A helical minibinder against Csm2

The starting design is a 64-residue minibinder that lays its second and third helices, and the loop between them, against a mostly helical surface of the CRISPR system Cms protein Csm2 from Chromatiaceae. All structures here are models, and the effects on binding are computed estimates that no experiment has tested.

Target sequence: MDLSRVRFGANLEAQLFNEVAQRCAKTISESNQRCNKPSQLRRFYDELLMWVAKVEQAPERFAEYRPFILMLNAKAAYAKGRDLVDANFVALLNHCLRQAEDAKTLGQVKLFLEAFLGFYKAERPREN

Starting design: DILERRKRRIDRLLEERGGEFSPDTREDLYAVRRLLSIAIRRPDAFLEEKAEEIFEFLINFLND

The predicted pose of the binder on its target:
Amino acid sequence: MDLSRVRFGANLEAQLFNEVAQRCAKTISESNQRCNKPSQLRRFYDELLMWVAKVEQAPERFAEYRPFILMLNAKAAYAKGRDLVDANFVALLNHCLRQAEDAKTLGQVKLFLEAFLGFYKAERPREN
Amino acid sequence: DILERRKRRIDRLLEERGGEFSPDTREDLYAVRRLLSIAIRRPDAFLEEKAEEIFEFLINFLND
């Protein structure tokens, strides 16, 4: 899966939250029909959203929160071992989270995954 | 203290069952141990709750 356009930081590609997110959603929706249910992917976003709120309230504490945020990668690896998500979703999540180095980049990751999930639901509209 | 007990349980797991765990699993155990240390060092009910939640997640994973 090509993640080279999924980049956060100072210079965001104009299509990051549109074409780039949509292409990731299409690739993952097509990679394994037996896993990656929209509800399973949304659970990771919902937990990330909670951390975004905590970081926004106290950006100076980001270094304390970051190890907890990165444990989402372990949770995704566990879910992959139980056939709930696949390697492409795990790779996307890890690629995004390792770029979350402060409140700003964490917020960009949240916006990207929000856009991704919106497009993803459109790809698999009859699944929970 | 509950969180200190959780850290000691991780230490015992690594000592007693460390040879059973993959490198990734051992890394996860060390990571959770670090989360517990953060929650102990700066008392914060939210971080304590999350450290407990993640500890339970890992233990349940190891009991497959």
């Amino acid at each position: 899966m090509d993640l080279s356009r999924v980049r956060f930081g100072a210079n965001l590609e104009a299509q990051l939250f549109n074409e780039v997110a949509q292409r990731c959603a299409k690739t993952i929706s097509e990679s394994n029909q037996r896993c990656n249910k929209p509800s399973q992917l949304r659970r990771f976003y919902d937990e990330l959203l909670m951390w975004v709120a905590k970081v926004e309230q106290a950006p100076e504490r980001f270094a304390e929160y970051r190890p907890f945020i990165l444990m989402l990668n372990a949770k995704a690896a566990y879910a992959k071992g139980r056939d709930l998500v696949d390697a492409n979703f795990v790779a996307l999540l890890n690629h995004c989270l390792r770029q979350a180095e402060d409140a700003k980049t964490l917020g960009q990751v949240k916006l990207f995954l929000e856009a991704f999930l919106g497009f993803y639901k459109a790809e698999r509209p009859r699944e929970n | 203290d509950i969180l200190e007990r959780r850290k000691r349980r991780i230490d015992r797991l690594l000592e007693e069952r460390g040879g059973e765990f993959s490198p990734d699993t051992r890394e996860d155990l060390y990571a959770v141990r670090r989360l517990l240390s953060i929650a102990i060092r700066r008392p914060d009910a939210f971080l304590e709750e999350k450290a407990e939640e993640i500890f339970e997640f890992l233990i349940n994973f190891l009991n497959d």

The binder's L35, I38, L47, A51 and I54 cover a hydrophobic patch around the target's P67, F68 and M71. To one side, binder F46 and K50 meet target M50 and W51, while binder R42 and D44 form salt bridges with target E64 and R61. To the other, binder F57 and F61 reach target Y78. Each step makes substitutions in the binder and is compared with the reference, the best design so far.

The first step combines V32W and L47F. V32 only grazes target M71, whereas L47 sits against target W51, Y65 and F68. The pair is strongly disfavored by the calculation, and no reliable bound arrangement emerges. Either larger side chain may crowd the interface.

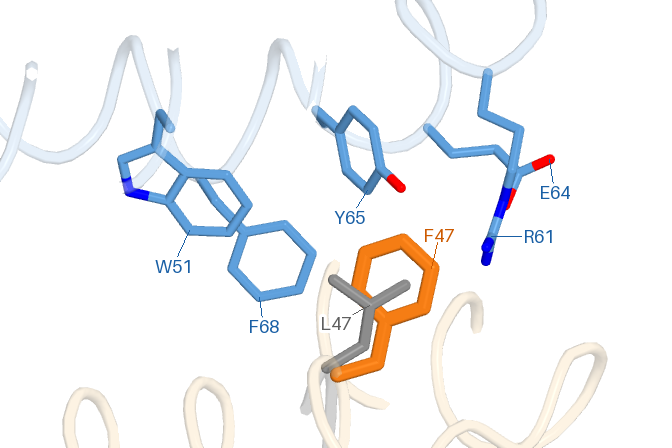
L47F beside target W51, R61, E64, Y65 and F68, with the old side chain gray, the new one orange and target residues blue. The close-ups each come from a single predicted structure, whose polar contacts are dashed; the text counts only contacts that most of the models share.

Next come D44Y and F57E. D44 pairs with target R61, and F57 lies against target K75 and Y78. Together they are predicted to be harmful. Y44 touches R61 without a salt bridge, and E57 pairs with K75 but leaves Y78. That new bridge, and another from binder D64 to target R82, apparently cannot repay the losses.

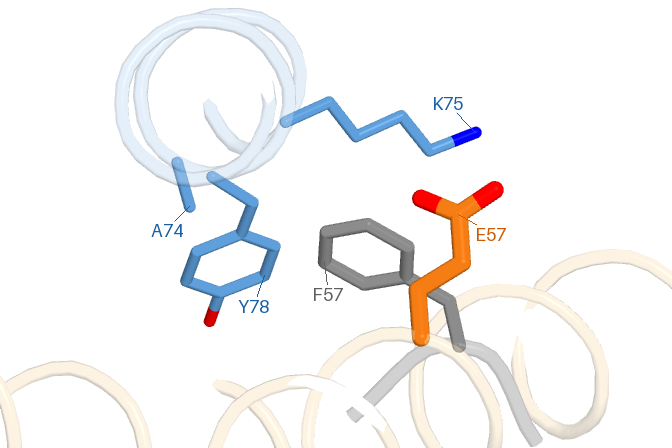
F57E with target A74, K75 and Y78.

F61M replaces a ring in the third helix that rests on target Y78. It is computed to be favorable and becomes the reference. M61 still meets Y78, and binder V32, I38 and I54 gain contacts with target M71, E64 and F68, respectively, although binder L35 leaves target P67. A flexible side chain here may let the helices settle more comfortably.

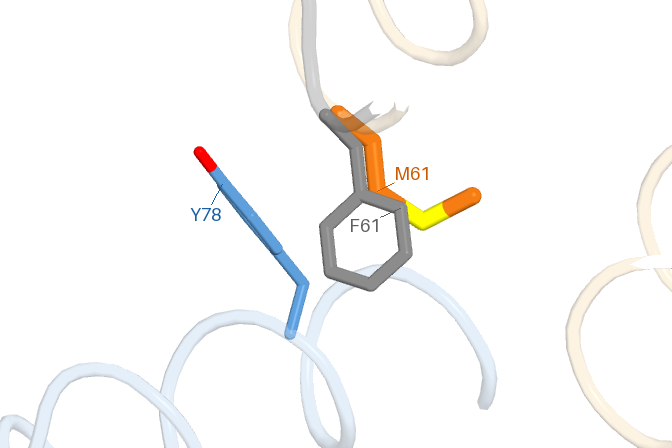
F61M with target Y78.

D28F and F57R alter an aspartate that hardly reaches target A74 and a ring now lying on target A74, K75 and Y78. This step is predicted to be very harmful. F28 meets target M71 and A74, but R57 loses the ring's packing and puts a positive charge near K75, and the contacts gained with F61M disappear. Repulsion and lost packing are plausible causes, though F28 may contribute.

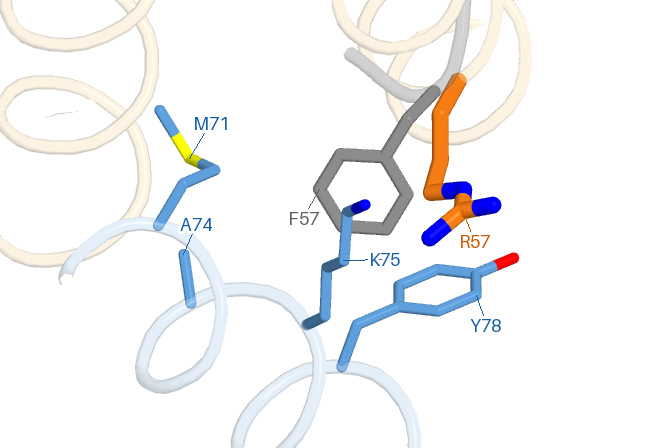
F57R with target M71, A74, K75 and Y78.

R42W changes an arginine that bridges to target E64 while lying against the like-charged target R61. The calculation strongly disfavors it. W42 touches E64 without pairing charges, and binder F46 and K50 both lose target M50. The salt bridge seems to be worth more than relief from the nearby repulsion.

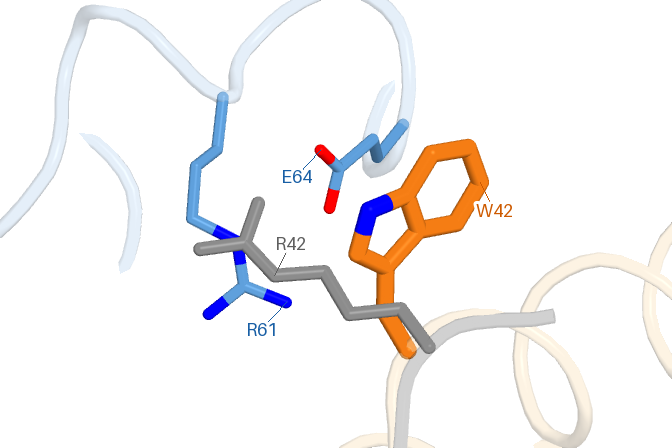
R42W with target R61 and E64.

F46W enlarges the ring that rests on target M50, W51 and K54. The result is computed to be highly unfavorable. W46 keeps the same partners, so the contacts do not explain the loss.

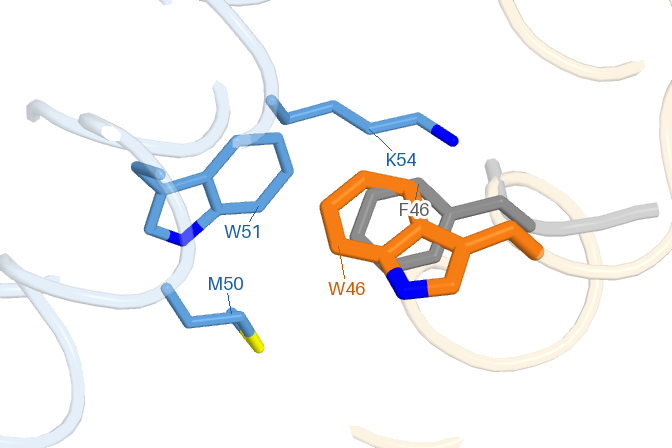
F46W with target M50, W51 and K54.

D44Q puts a neutral amide in place of the loop aspartate paired with target R61. It is predicted to be harmful. Q44 still touches R61, but the salt bridge is gone, and binder R42 no longer lies against R61. As with the earlier tyrosine, touching this arginine appears to be a poor substitute for countering its charge.

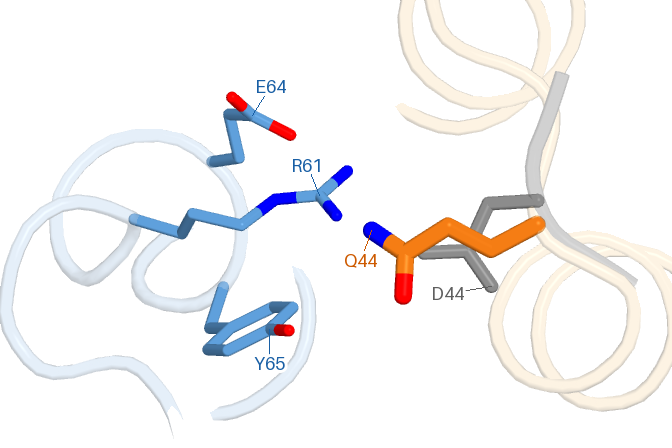
D44Q with target R61, E64 and Y65.

A51Y places a ring where a methyl group meets target F68. It is strongly disfavored by the calculation, which cannot place the binder with confidence. Probably the third helix passes too close to the target here to accommodate tyrosine.

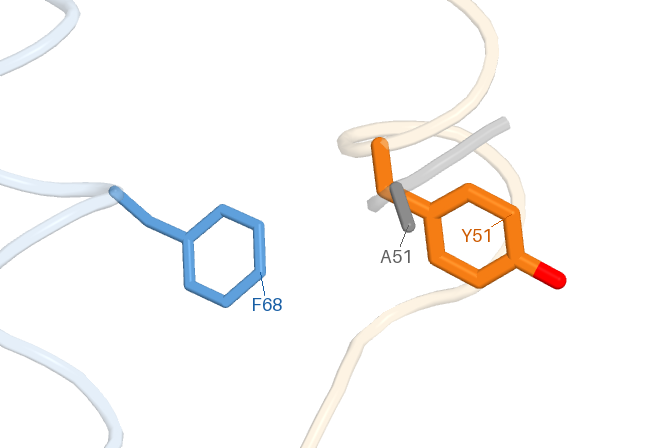
A51Y with target F68.

I38L arrives with F46H. I38 contacts target E64, P67 and F68, and F46 covers target M50, W51 and K54. The combination is computed to be very unfavorable and gives no dependable model of the complex. Histidine is more polar than phenylalanine, and leucine branches differently from isoleucine; either difference could matter.

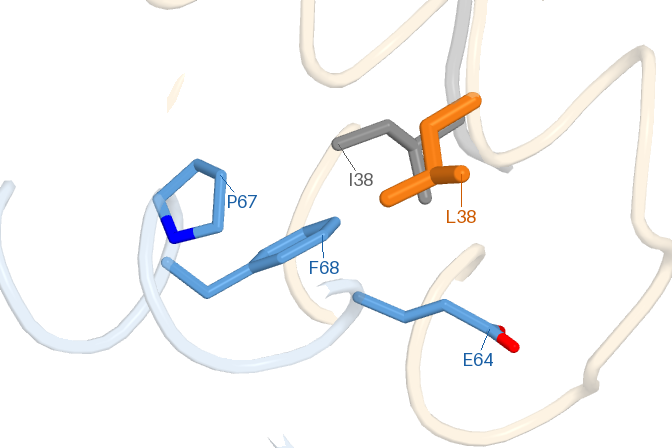
I38L, with the variant laid onto the earlier design's pose, beside target E64, P67 and F68.

I38R alone brings a charge to that position beside target E64, P67 and F68. The calculation disfavors it. R38 keeps only P67 and forms no salt bridge with E64, which suggests that hydrophobic contact with F68 matters more here than the chance of a charge pair.

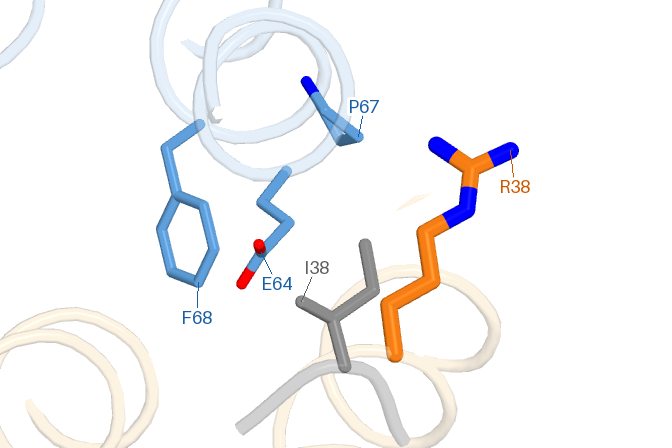
I38R with target E64, P67 and F68.

In L35E with F46Y, the leucine being replaced sits on target F68 and M71, and the phenylalanine on target M50, W51 and K54. This pair is predicted to be highly harmful, and the binder's placement becomes uncertain. Burying a carboxylate on a hydrophobic patch is a likely cost, but the added hydroxyl at binder position 46 cannot be judged separately.

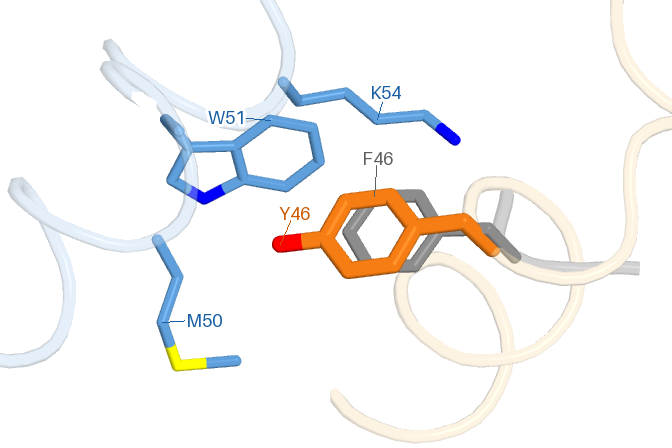
F46Y with target M50, W51 and K54.

R42Y and F57R replace the arginine bridged to target E64 and the ring on target A74, K75 and Y78. They are computed to be strongly unfavorable, again with no trustworthy pose. Giving up a salt bridge on one flank and aromatic packing on the other would fit the earlier results at both positions.

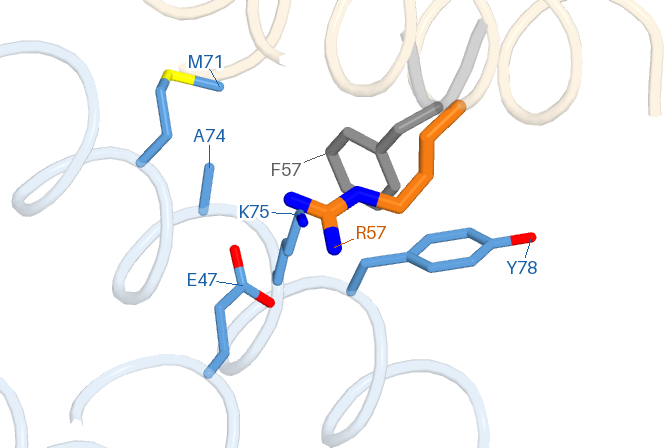
F57R, with the variant laid onto the earlier design's pose, beside target E47, M71, A74, K75 and Y78.

D44E and N60Q each lengthen a side chain by one methylene. D44 pairs with target R61, while N60 just brushes target Y78. The step is favored by the calculation, and both substitutions join F61M in the reference. E44 keeps the salt bridge and Q60 now rests on Y78; binder L35 regains target P67 as binder A51 eases away from target F68. Extra reach with unchanged chemistry may be the benefit, though neither substitution can be credited alone.

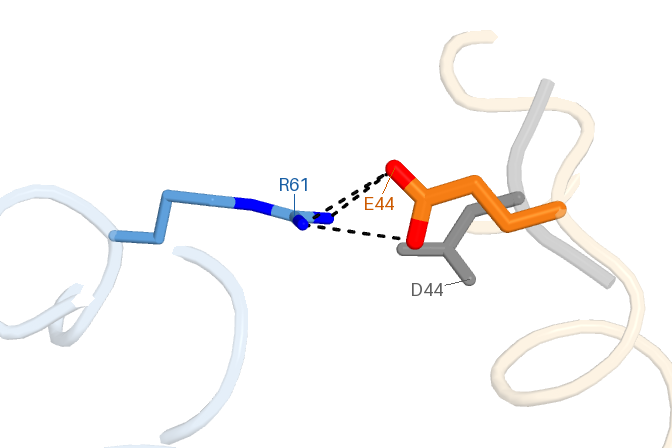
D44E with target R61.

L35I is coupled with P43G. L35 now touches target P67, F68 and M71, and the loop residue P43 has no lasting contact with the target. The pair is predicted to be helpful and is carried forward. I35 has the same partners and G43 gains none, so the contacts leave the gain unexplained. A better-fitting branch or a more pliable loop is possible.

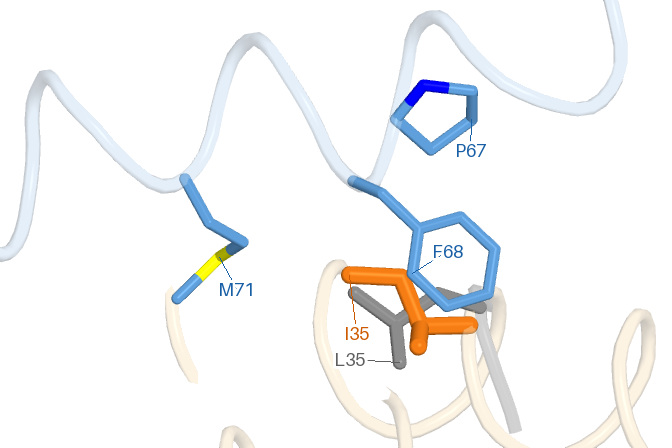
L35I with target P67, F68 and M71.

V32L and F57G change a valine on target M71 and a ring that now spans target M71, A74, K75 and Y78. They are computed to be unfavorable. Neither new residue holds a steady contact. Binder Q60 loses its packing on Y78 and binder D64 its hydrogen bond there, although binder D28 gains one. Removing the ring probably leaves this surface poorly covered, but V32L may share the blame.

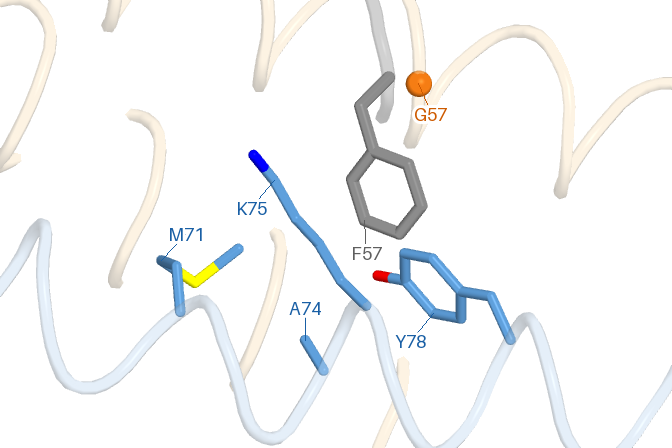
F57G with target M71, A74, K75 and Y78.

I38Y and A51V enlarge two residues near target F68: I38 lies on it and on target P67, while A51 scarcely reaches it. The calculation strongly disfavors the pair. Y38 trades the hydrophobic patch for a hydrogen bond and packing with target E64, and V51 gains nothing. Binder R42, L47 and F57 lose packing on target E64, W51 and M71, respectively, suggesting that the added bulk disturbs the fit across the interface.

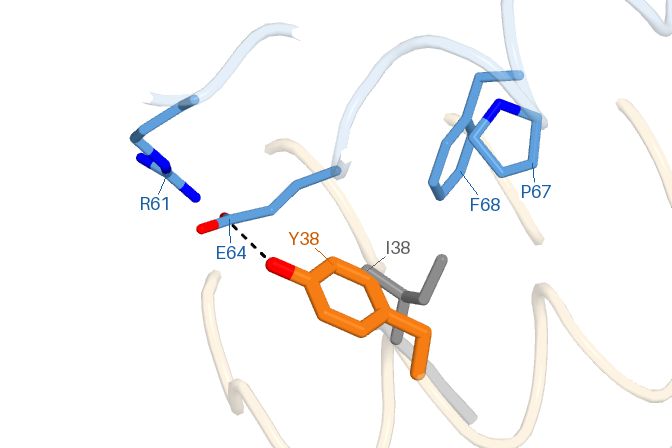
I38Y with target R61, E64, P67 and F68.

The best design overall carries L35I, P43G, D44E, N60Q and F61M. It is strongly favored over the starting design by the calculation, and its interface is modeled with confidence.

Final design: DILERRKRRIDRLLEERGGEFSPDTREDLYAVRRILSIAIRRGEAFLEEKAEEIFEFLIQMLND

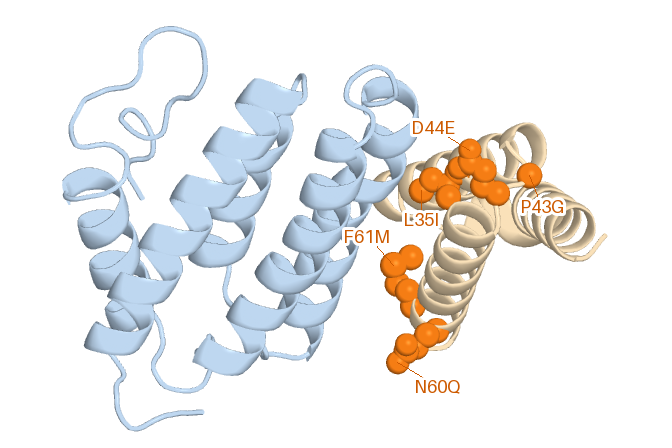
The whole final complex, with the target pale blue, the binder pale orange and the side chains that differ from the start as orange spheres.

For this target, the predictions favor a center of medium-sized aliphatic side chains: binder V32, I35, I38, L47 and I54 over the patch around target P67, F68 and M71, with a small alanine at binder position 51. Phenylalanine is preferred on each flank. Binder F46 lies on target M50, W51 and K54, with binder K50 packing alongside, and binder F57 spans target M71, A74, K75 and Y78. Every variant replacing either ring fares worse, although F57 is never changed alone.

At the edges, the predictions favor complementary charges, with binder R42 facing target E64 and an acid at binder position 44 facing target R61. The best model also pairs binder D64 with target R82 and sets the flexible binder residues Q60 and M61 against target Y78. The changes to avoid, by these estimates, are extra bulk or charge in the hydrophobic center, a larger ring at binder position 46, a positive charge beside target K75, and neutral replacements for the salt bridges at binder positions 42 and 44.